# Fitting a minibinder to a LysR-type helix-turn-helix domain

The surface covered by this binder is a patch of helices, short strands and loops, one of them rich in glycine. It belongs to an HTH LysR-type domain-containing protein from Clostridia, and a 74-residue minibinder lays two helices across it.

Target sequence: MYNLKYKIWLDNDGKVFGQGPYELLVRVKEKGSLSEAAKSMDMSYNKAFNLIKNIEGRLGFSLIKSKTGGVGGGFSLLTDDAENLLQTYAKFYKECEEALNNIFNKYFT

Starting binder sequence: SEEEEERQRREDEALERFLVRLARKLKKKIRETSDEEEKARLKYEYDSTMFHLFDLRAHMREVREEREEREAAQ

A model of the two together, with the target as the first chain:
Amino acid sequence: MYNLKYKIWLDNDGKVFGQGPYELLVRVKEKGSLSEAAKSMDMSYNKAFNLIKNIEGRLGFSLIKSKTGGVGGGFSLLTDDAENLLQTYAKFYKECEEALNNIFNKYFT
Amino acid sequence: SEEEEERQRREDEALERFLVRLARKLKKKIRETSDEEEKARLKYEYDSTMFHLFDLRAHMREVREEREEREAAQ
């Protein structure tokens, strides 16, 4: 039997956002630190930093807040724009996944 | 590997130097700018740069401490 494999990303004259950047930002939110997020993904700090800066440049808005806030339950490192992007992308990806699986099952099961 | 660790250390140090230079440049521009909107934008960039610099330094300190602990255990 076949397994369905695919990659999905947002593009505007080159890749802007996808699963890799999505996962990194989720971990930044969870851990409160770019360093810890990168470490958890086996990614060098330099790669994580450059990935974030490249995406911010292509999106035209900041993803990480400019202030060193407290690390704890009341505060997030992500900007409101980044939070909205994550929520929208997660919903988008899930709907794509469901649609692709339905089409796959229609033709290959 | 030790080669990969050394390369990452050199990259981190280079990024630190870049962020320090950027912070100083932004601080100078803030002093020289009279337009309030542009000054606010520059202050935002400065704060973001300082955040990343502090985060990077915490990372570099942790890496250094882990290496020292590993070497002391051998």

All structures and binding outcomes here come from a model, and none has been measured. Each candidate is made by editing the parent sequence, the best binder so far, and is compared with it.

## Around target Phe49 and Ser66

What does Leu15Trp do in the binder's first helix? It is predicted to be highly damaging. Leu15 rests against target Tyr45 and Phe49, and with tryptophan the model finds no reliable placement for the binder. The large indole probably cannot fit the space that leucine fills beside these rings, so leucine stays.

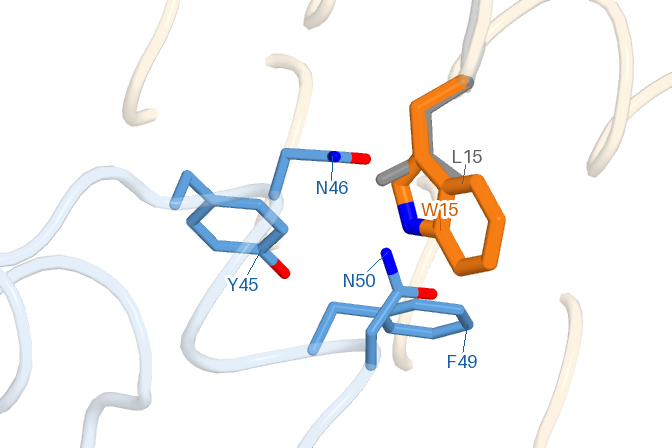
Leu15Trp laid onto the parent's pose near target Tyr45 and Phe49, with the old side chain gray, the new one orange and target residues blue. In every panel, a dashed line is a polar contact in that particular model; only those that persist from model to model count as bonds in the text.

How does Phe51His fare in the second helix? Predicted affinity increases greatly, and this candidate becomes the parent sequence. Phe51 only grazes target Ser66, whereas histidine sits against target Ser66 and Ser76 and hydrogen-bonds to the latter. A ring with polar nitrogens seems better suited to these serine hydroxyls than a hydrocarbon ring.

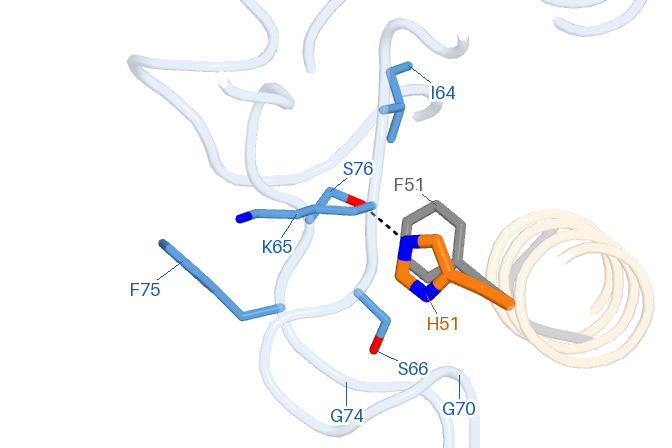
Phe51His beside target Ser66, Phe75 and Ser76.

What follows from Leu19Tyr in the first helix? It is expected to hurt badly and is dropped. Leu19 lies against target Phe49, but the tyrosine candidate has no dependable bound structure. A longer, rigid side chain with a polar tip may fit poorly where leucine meets the ring.

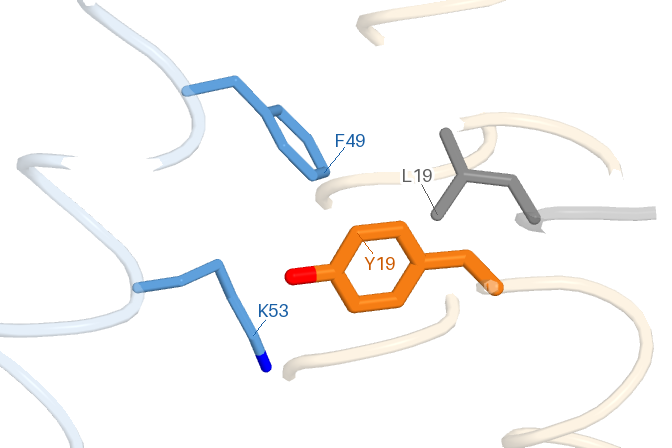
Leu19Tyr near target Phe49 and Lys53.

What happens when Leu15Gly removes a side chain altogether? The edit is predicted to destabilize the complex severely. Leucine's contacts with target Tyr45 and Phe49 give way to a faint touch on target Asn46. Binder Glu11 and Asp12 gain hydrogen bonds, but binder Asp55 loses its hydrogen bond to target Tyr45, and binder His59 loses contact with that ring. Glycine probably leaves a cavity and may loosen the helix. Together with the tryptophan result, this suggests a need for a medium-sized side chain, and Leu15 is retained.

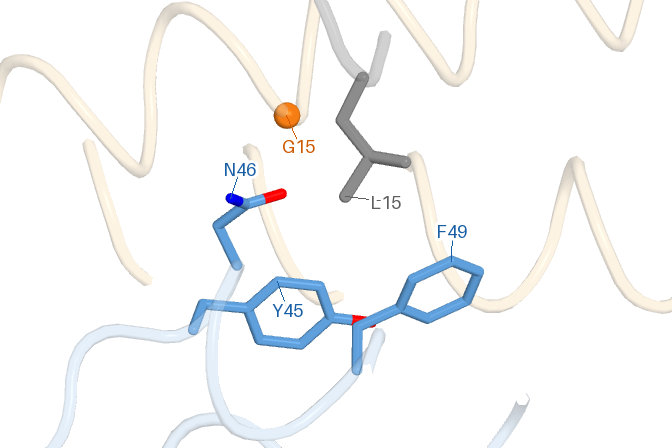
Leu15Gly opposite target Tyr45, Asn46 and Phe49.

## The target's loops and aromatic rings

How does the complex respond to Gln8Arg, early in the first helix? The edit is predicted to be advantageous and is carried forward with His51. Arginine keeps glutamine's contact with target Ser44 and also reaches target Asp42, forming a salt bridge and a hydrogen bond to its backbone. Its length and positive charge plausibly suit this acidic spot in the loop.

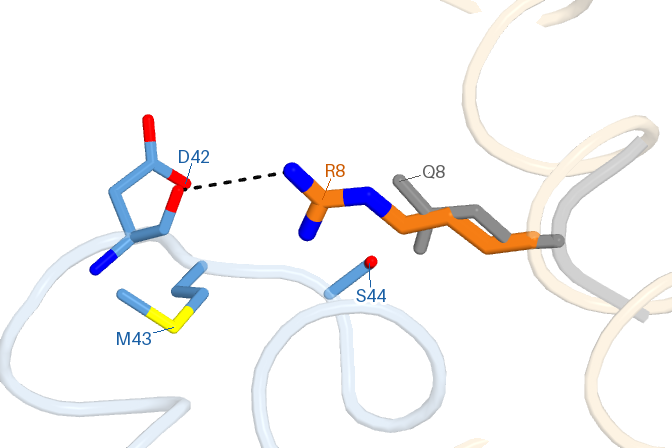
Gln8Arg alongside target Asp42, Met43 and Ser44.

What is the effect of Phe54Ile in the second helix? It is predicted to be tolerated, with no clear gain, so Phe54 remains. Phenylalanine covers target Gly72 and Gly73, while isoleucine reaches only Gly73. A smaller hydrophobic contact with this glycine loop appears to be enough.

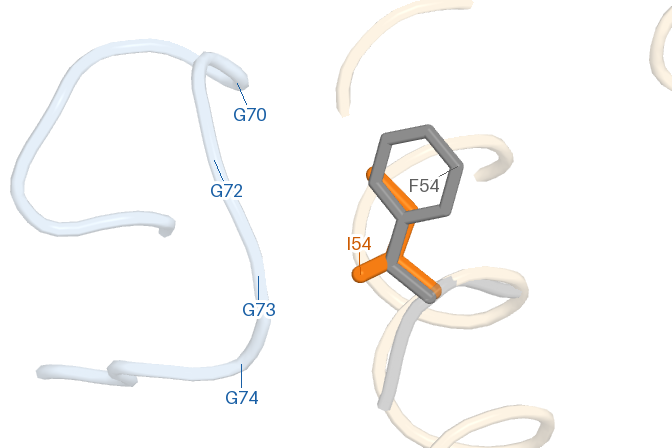
Phe54Ile by the target loop containing Gly72 and Gly73.

How does Leu56Met compare, further along that helix? Predicted affinity decreases, and leucine is kept. Both residues touch target Tyr45, but methionine lacks the hydrogen bond that the Leu56 backbone makes to it. Binder His59 also loses its hydrogen bond to target Ser35, although binder Asp55 gains one there and binder Asp47 meets target Gly70. The cost may come from this rearranged polar network.

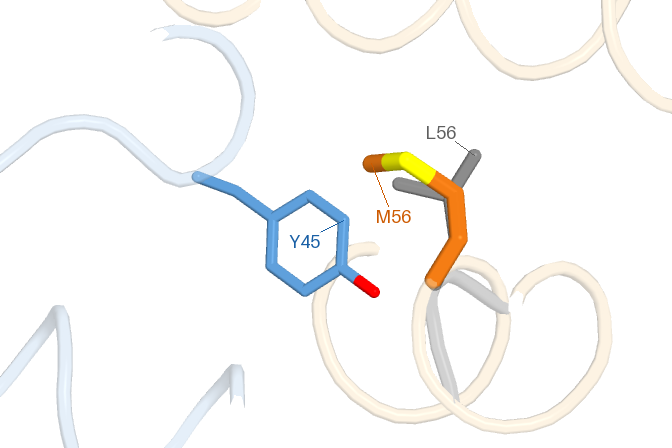
Leu56Met next to target Tyr45.

What comes of exchanging the neighboring acid through Asp55Met? The exchange is expected to hurt greatly and is discarded. Asp55 lies against target Tyr45 and hydrogen-bonds both to that residue and to the backbone of target Ser35. Methionine merely brushes target Tyr45 and Ser76, and binder Phe54 loses contact with target Gly73. The site seems to need a short hydrogen-bond acceptor, a role that methionine fills poorly.

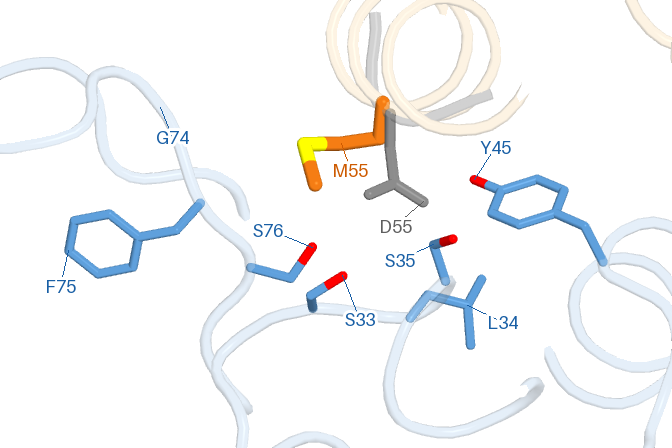
Asp55Met among target Ser35, Tyr45 and Ser76.

What does Leu19Arg + Leu56Met do, with an edit in each helix? The pair is predicted to be very damaging, and neither edit is kept. The parent's leucines meet target Phe49 and Tyr45 respectively, but this candidate cannot be placed with confidence. Putting a charge at the hydrophobic contact of Leu19 is a likely cause, since Leu56Met alone costs less, though the arginine is not tested separately.

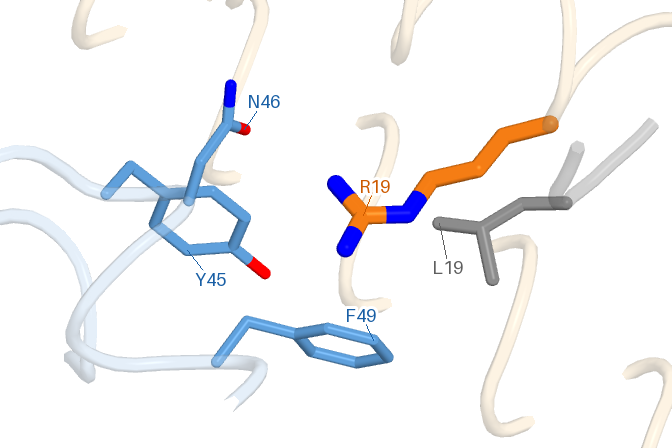
Leu19Arg near target Tyr45, Asn46 and Phe49.

## Along the binder's second helix

What does the charge reversal Glu62Arg bring? Predicted affinity is essentially unchanged, so Glu62 stays. Glutamate forms a salt bridge with target Lys39 but sits near the like charge of target Glu36. Arginine instead pairs with Glu36 and hydrogen-bonds to target Ser35. Binder Asp55 gains a hydrogen bond to that serine as binder His59 loses one, and the backbone bond from binder Leu56 to target Tyr45 disappears. These gains and losses may roughly cancel.

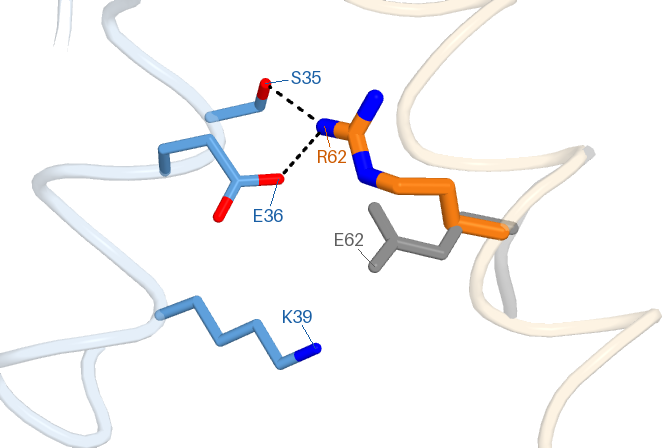
Glu62Arg facing target Ser35, Glu36 and Lys39.

How does Phe54Ser + Leu56Phe turn out? It is predicted to destabilize the complex greatly and is set aside. Ser54 trades the ring's cover of the glycine loop for a hydrogen bond to the backbone of target Gly73. Phe56 still touches target Tyr45, but without the backbone hydrogen bond. Binder Leu15 and His52 gain contacts, while binder Arg8 loses its hold on target Ser44 and the Asp42 backbone, and binder His59 loses its bond to target Ser35. Such widespread changes suggest a shifted binder, for which neither edit can be blamed alone.

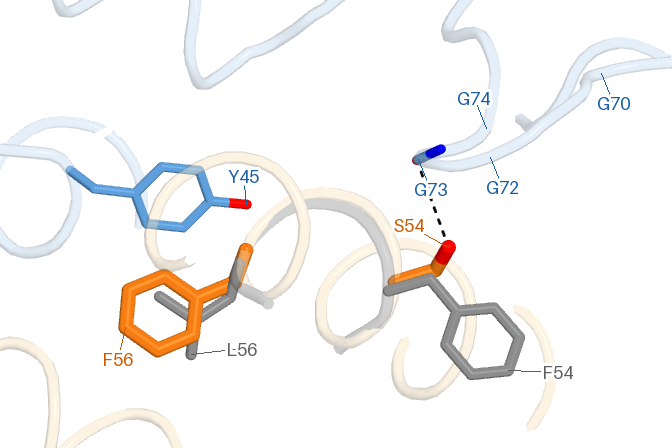
Phe54Ser + Leu56Phe with target Tyr45, Gly72 and Gly73.

What results from His52Phe + His59Phe? The pair is predicted to stabilize the complex, and both edits join the parent sequence. His52 contacts only target Phe49, whereas Phe52 also reaches target Leu34, Lys53 and Ile64. Phe59 gives up histidine's hydrogen bond to target Ser35, stays against target Ser35 and Tyr45, and extends to target Lys39 and Ser44.

Elsewhere, binder Asp12 gains hydrogen bonds to the backbone of target Tyr45 and Asn46, binder Leu15 meets that asparagine, and binder Leu56 loses its backbone bond. Broader nonpolar burial probably explains the improvement, but the share of each phenylalanine is unknown.

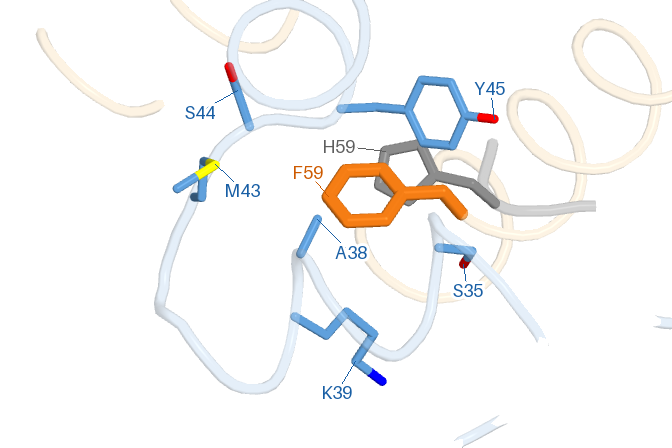
His59Phe amid target Ser35, Lys39, Ser44 and Tyr45.

## Around target Lys39 and Tyr45

What happens when Glu62Val removes a charge from the second helix? The edit is predicted to be tolerated, without enough change to replace the parent. Valine only skims target Lys39, losing both the salt bridge and the repulsion from target Glu36, while binder Val63 comes against the lysine. As with arginine, opposing effects seem to balance.

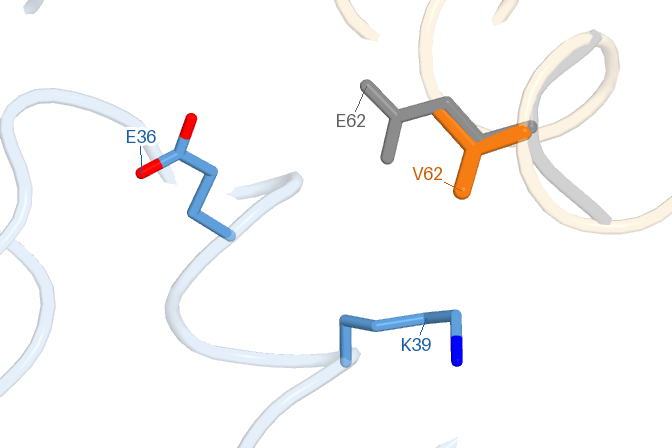
Glu62Val opposite target Glu36 and Lys39.

How does Asp12Phe + Glu66Asp affect the complex? Predicted affinity decreases sharply, and the parent sequence stands. In the parent, Asp12 in the first helix bonds to the backbone of target Tyr45 and Asn46, and Glu66 in the second forms a salt bridge with target Lys39. The candidate yields no trustworthy arrangement. A bulky ring unable to make those hydrogen bonds is a plausible cause, although the shortened acid could contribute.

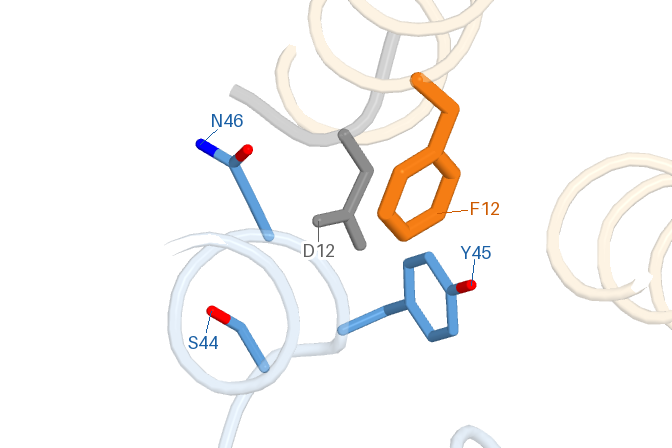
Asp12Phe beside target Ser44, Tyr45 and Asn46.

What does Leu56Met do now that the parent carries Phe52 and Phe59? It is expected neither to help nor to hurt, and Leu56 remains. Either side chain rests against target Tyr45. This parent already lacks the hydrogen bonds from binder residues 56 and 59 that the edit removed earlier, which may explain why its cost has vanished.

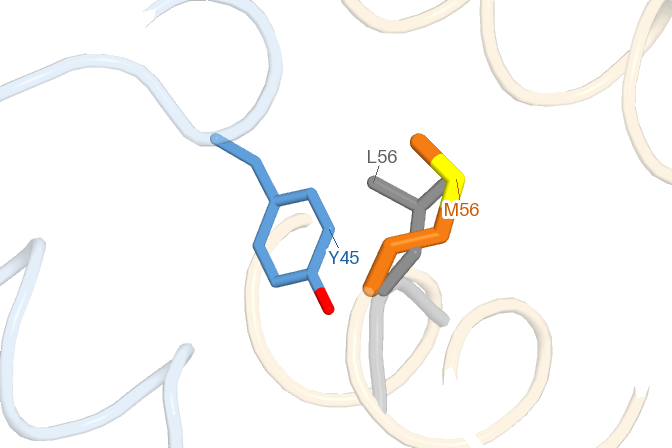
Leu56Met against target Tyr45.

What is the consequence of Glu66Asn? Predicted affinity holds about level, and the edit is not adopted. The salt bridge to target Lys39 is lost, and asparagine finds no lasting partner on the target. That bridge apparently adds little, as is common for charge pairs exposed to water. This points toward Asp12Phe as the trouble in the earlier pair, without proving it.

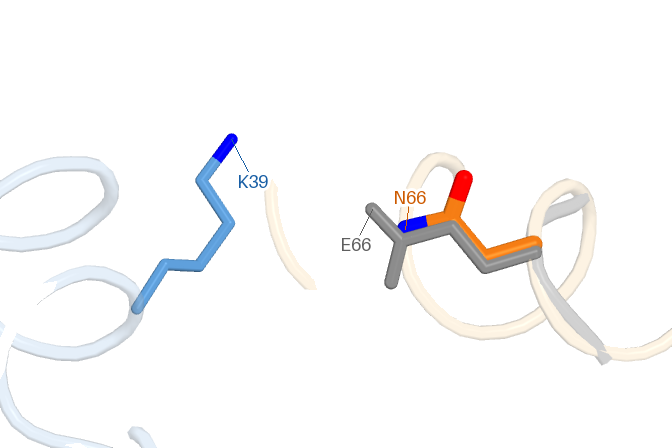
Glu66Asn near target Lys39.

## The whole interface

The best design carries Gln8Arg + Phe51His + His52Phe + His59Phe. Its predicted affinity is far above that of the starting binder, and its interface is modelled with confidence.

Final binder sequence: SEEEEERRRREDEALERFLVRLARKLKKKIRETSDEEEKARLKYEYDSTMHFLFDLRAFMREVREEREEREAAQ

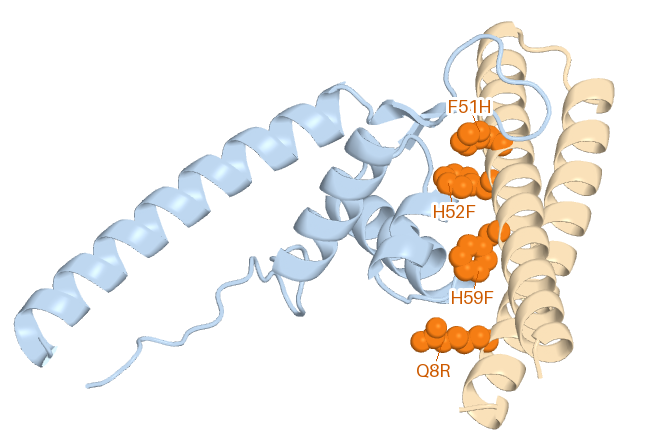
The final complex, with the target pale blue, the binder pale orange and side chains that differ from the start shown as orange spheres.

The predictions favor a closely fitted hydrophobic center over target Tyr45 and Phe49. On the binder, this means leucines at 15 and 19, phenylalanines together at 52 and 59, and leucine at 56, where methionine is tolerated once those rings are present.

Around that center, they favor specific polar partners: binder Asp55 for target Tyr45 and the Ser35 backbone, binder His51 for target Ser76, binder Arg8 for target Asp42, and probably binder Asp12 for the target backbone at Tyr45 and Asn46. Binder position 54 accepts phenylalanine or isoleucine against the glycine loop, and either salt bridge to target Lys39, from binder position 62 or 66, appears dispensable on its own.

The predictions argue against tryptophan or glycine at binder position 15, tyrosine and probably arginine at 19, and trading the hydrogen bonds of Asp55, or likely Asp12, for nonpolar bulk.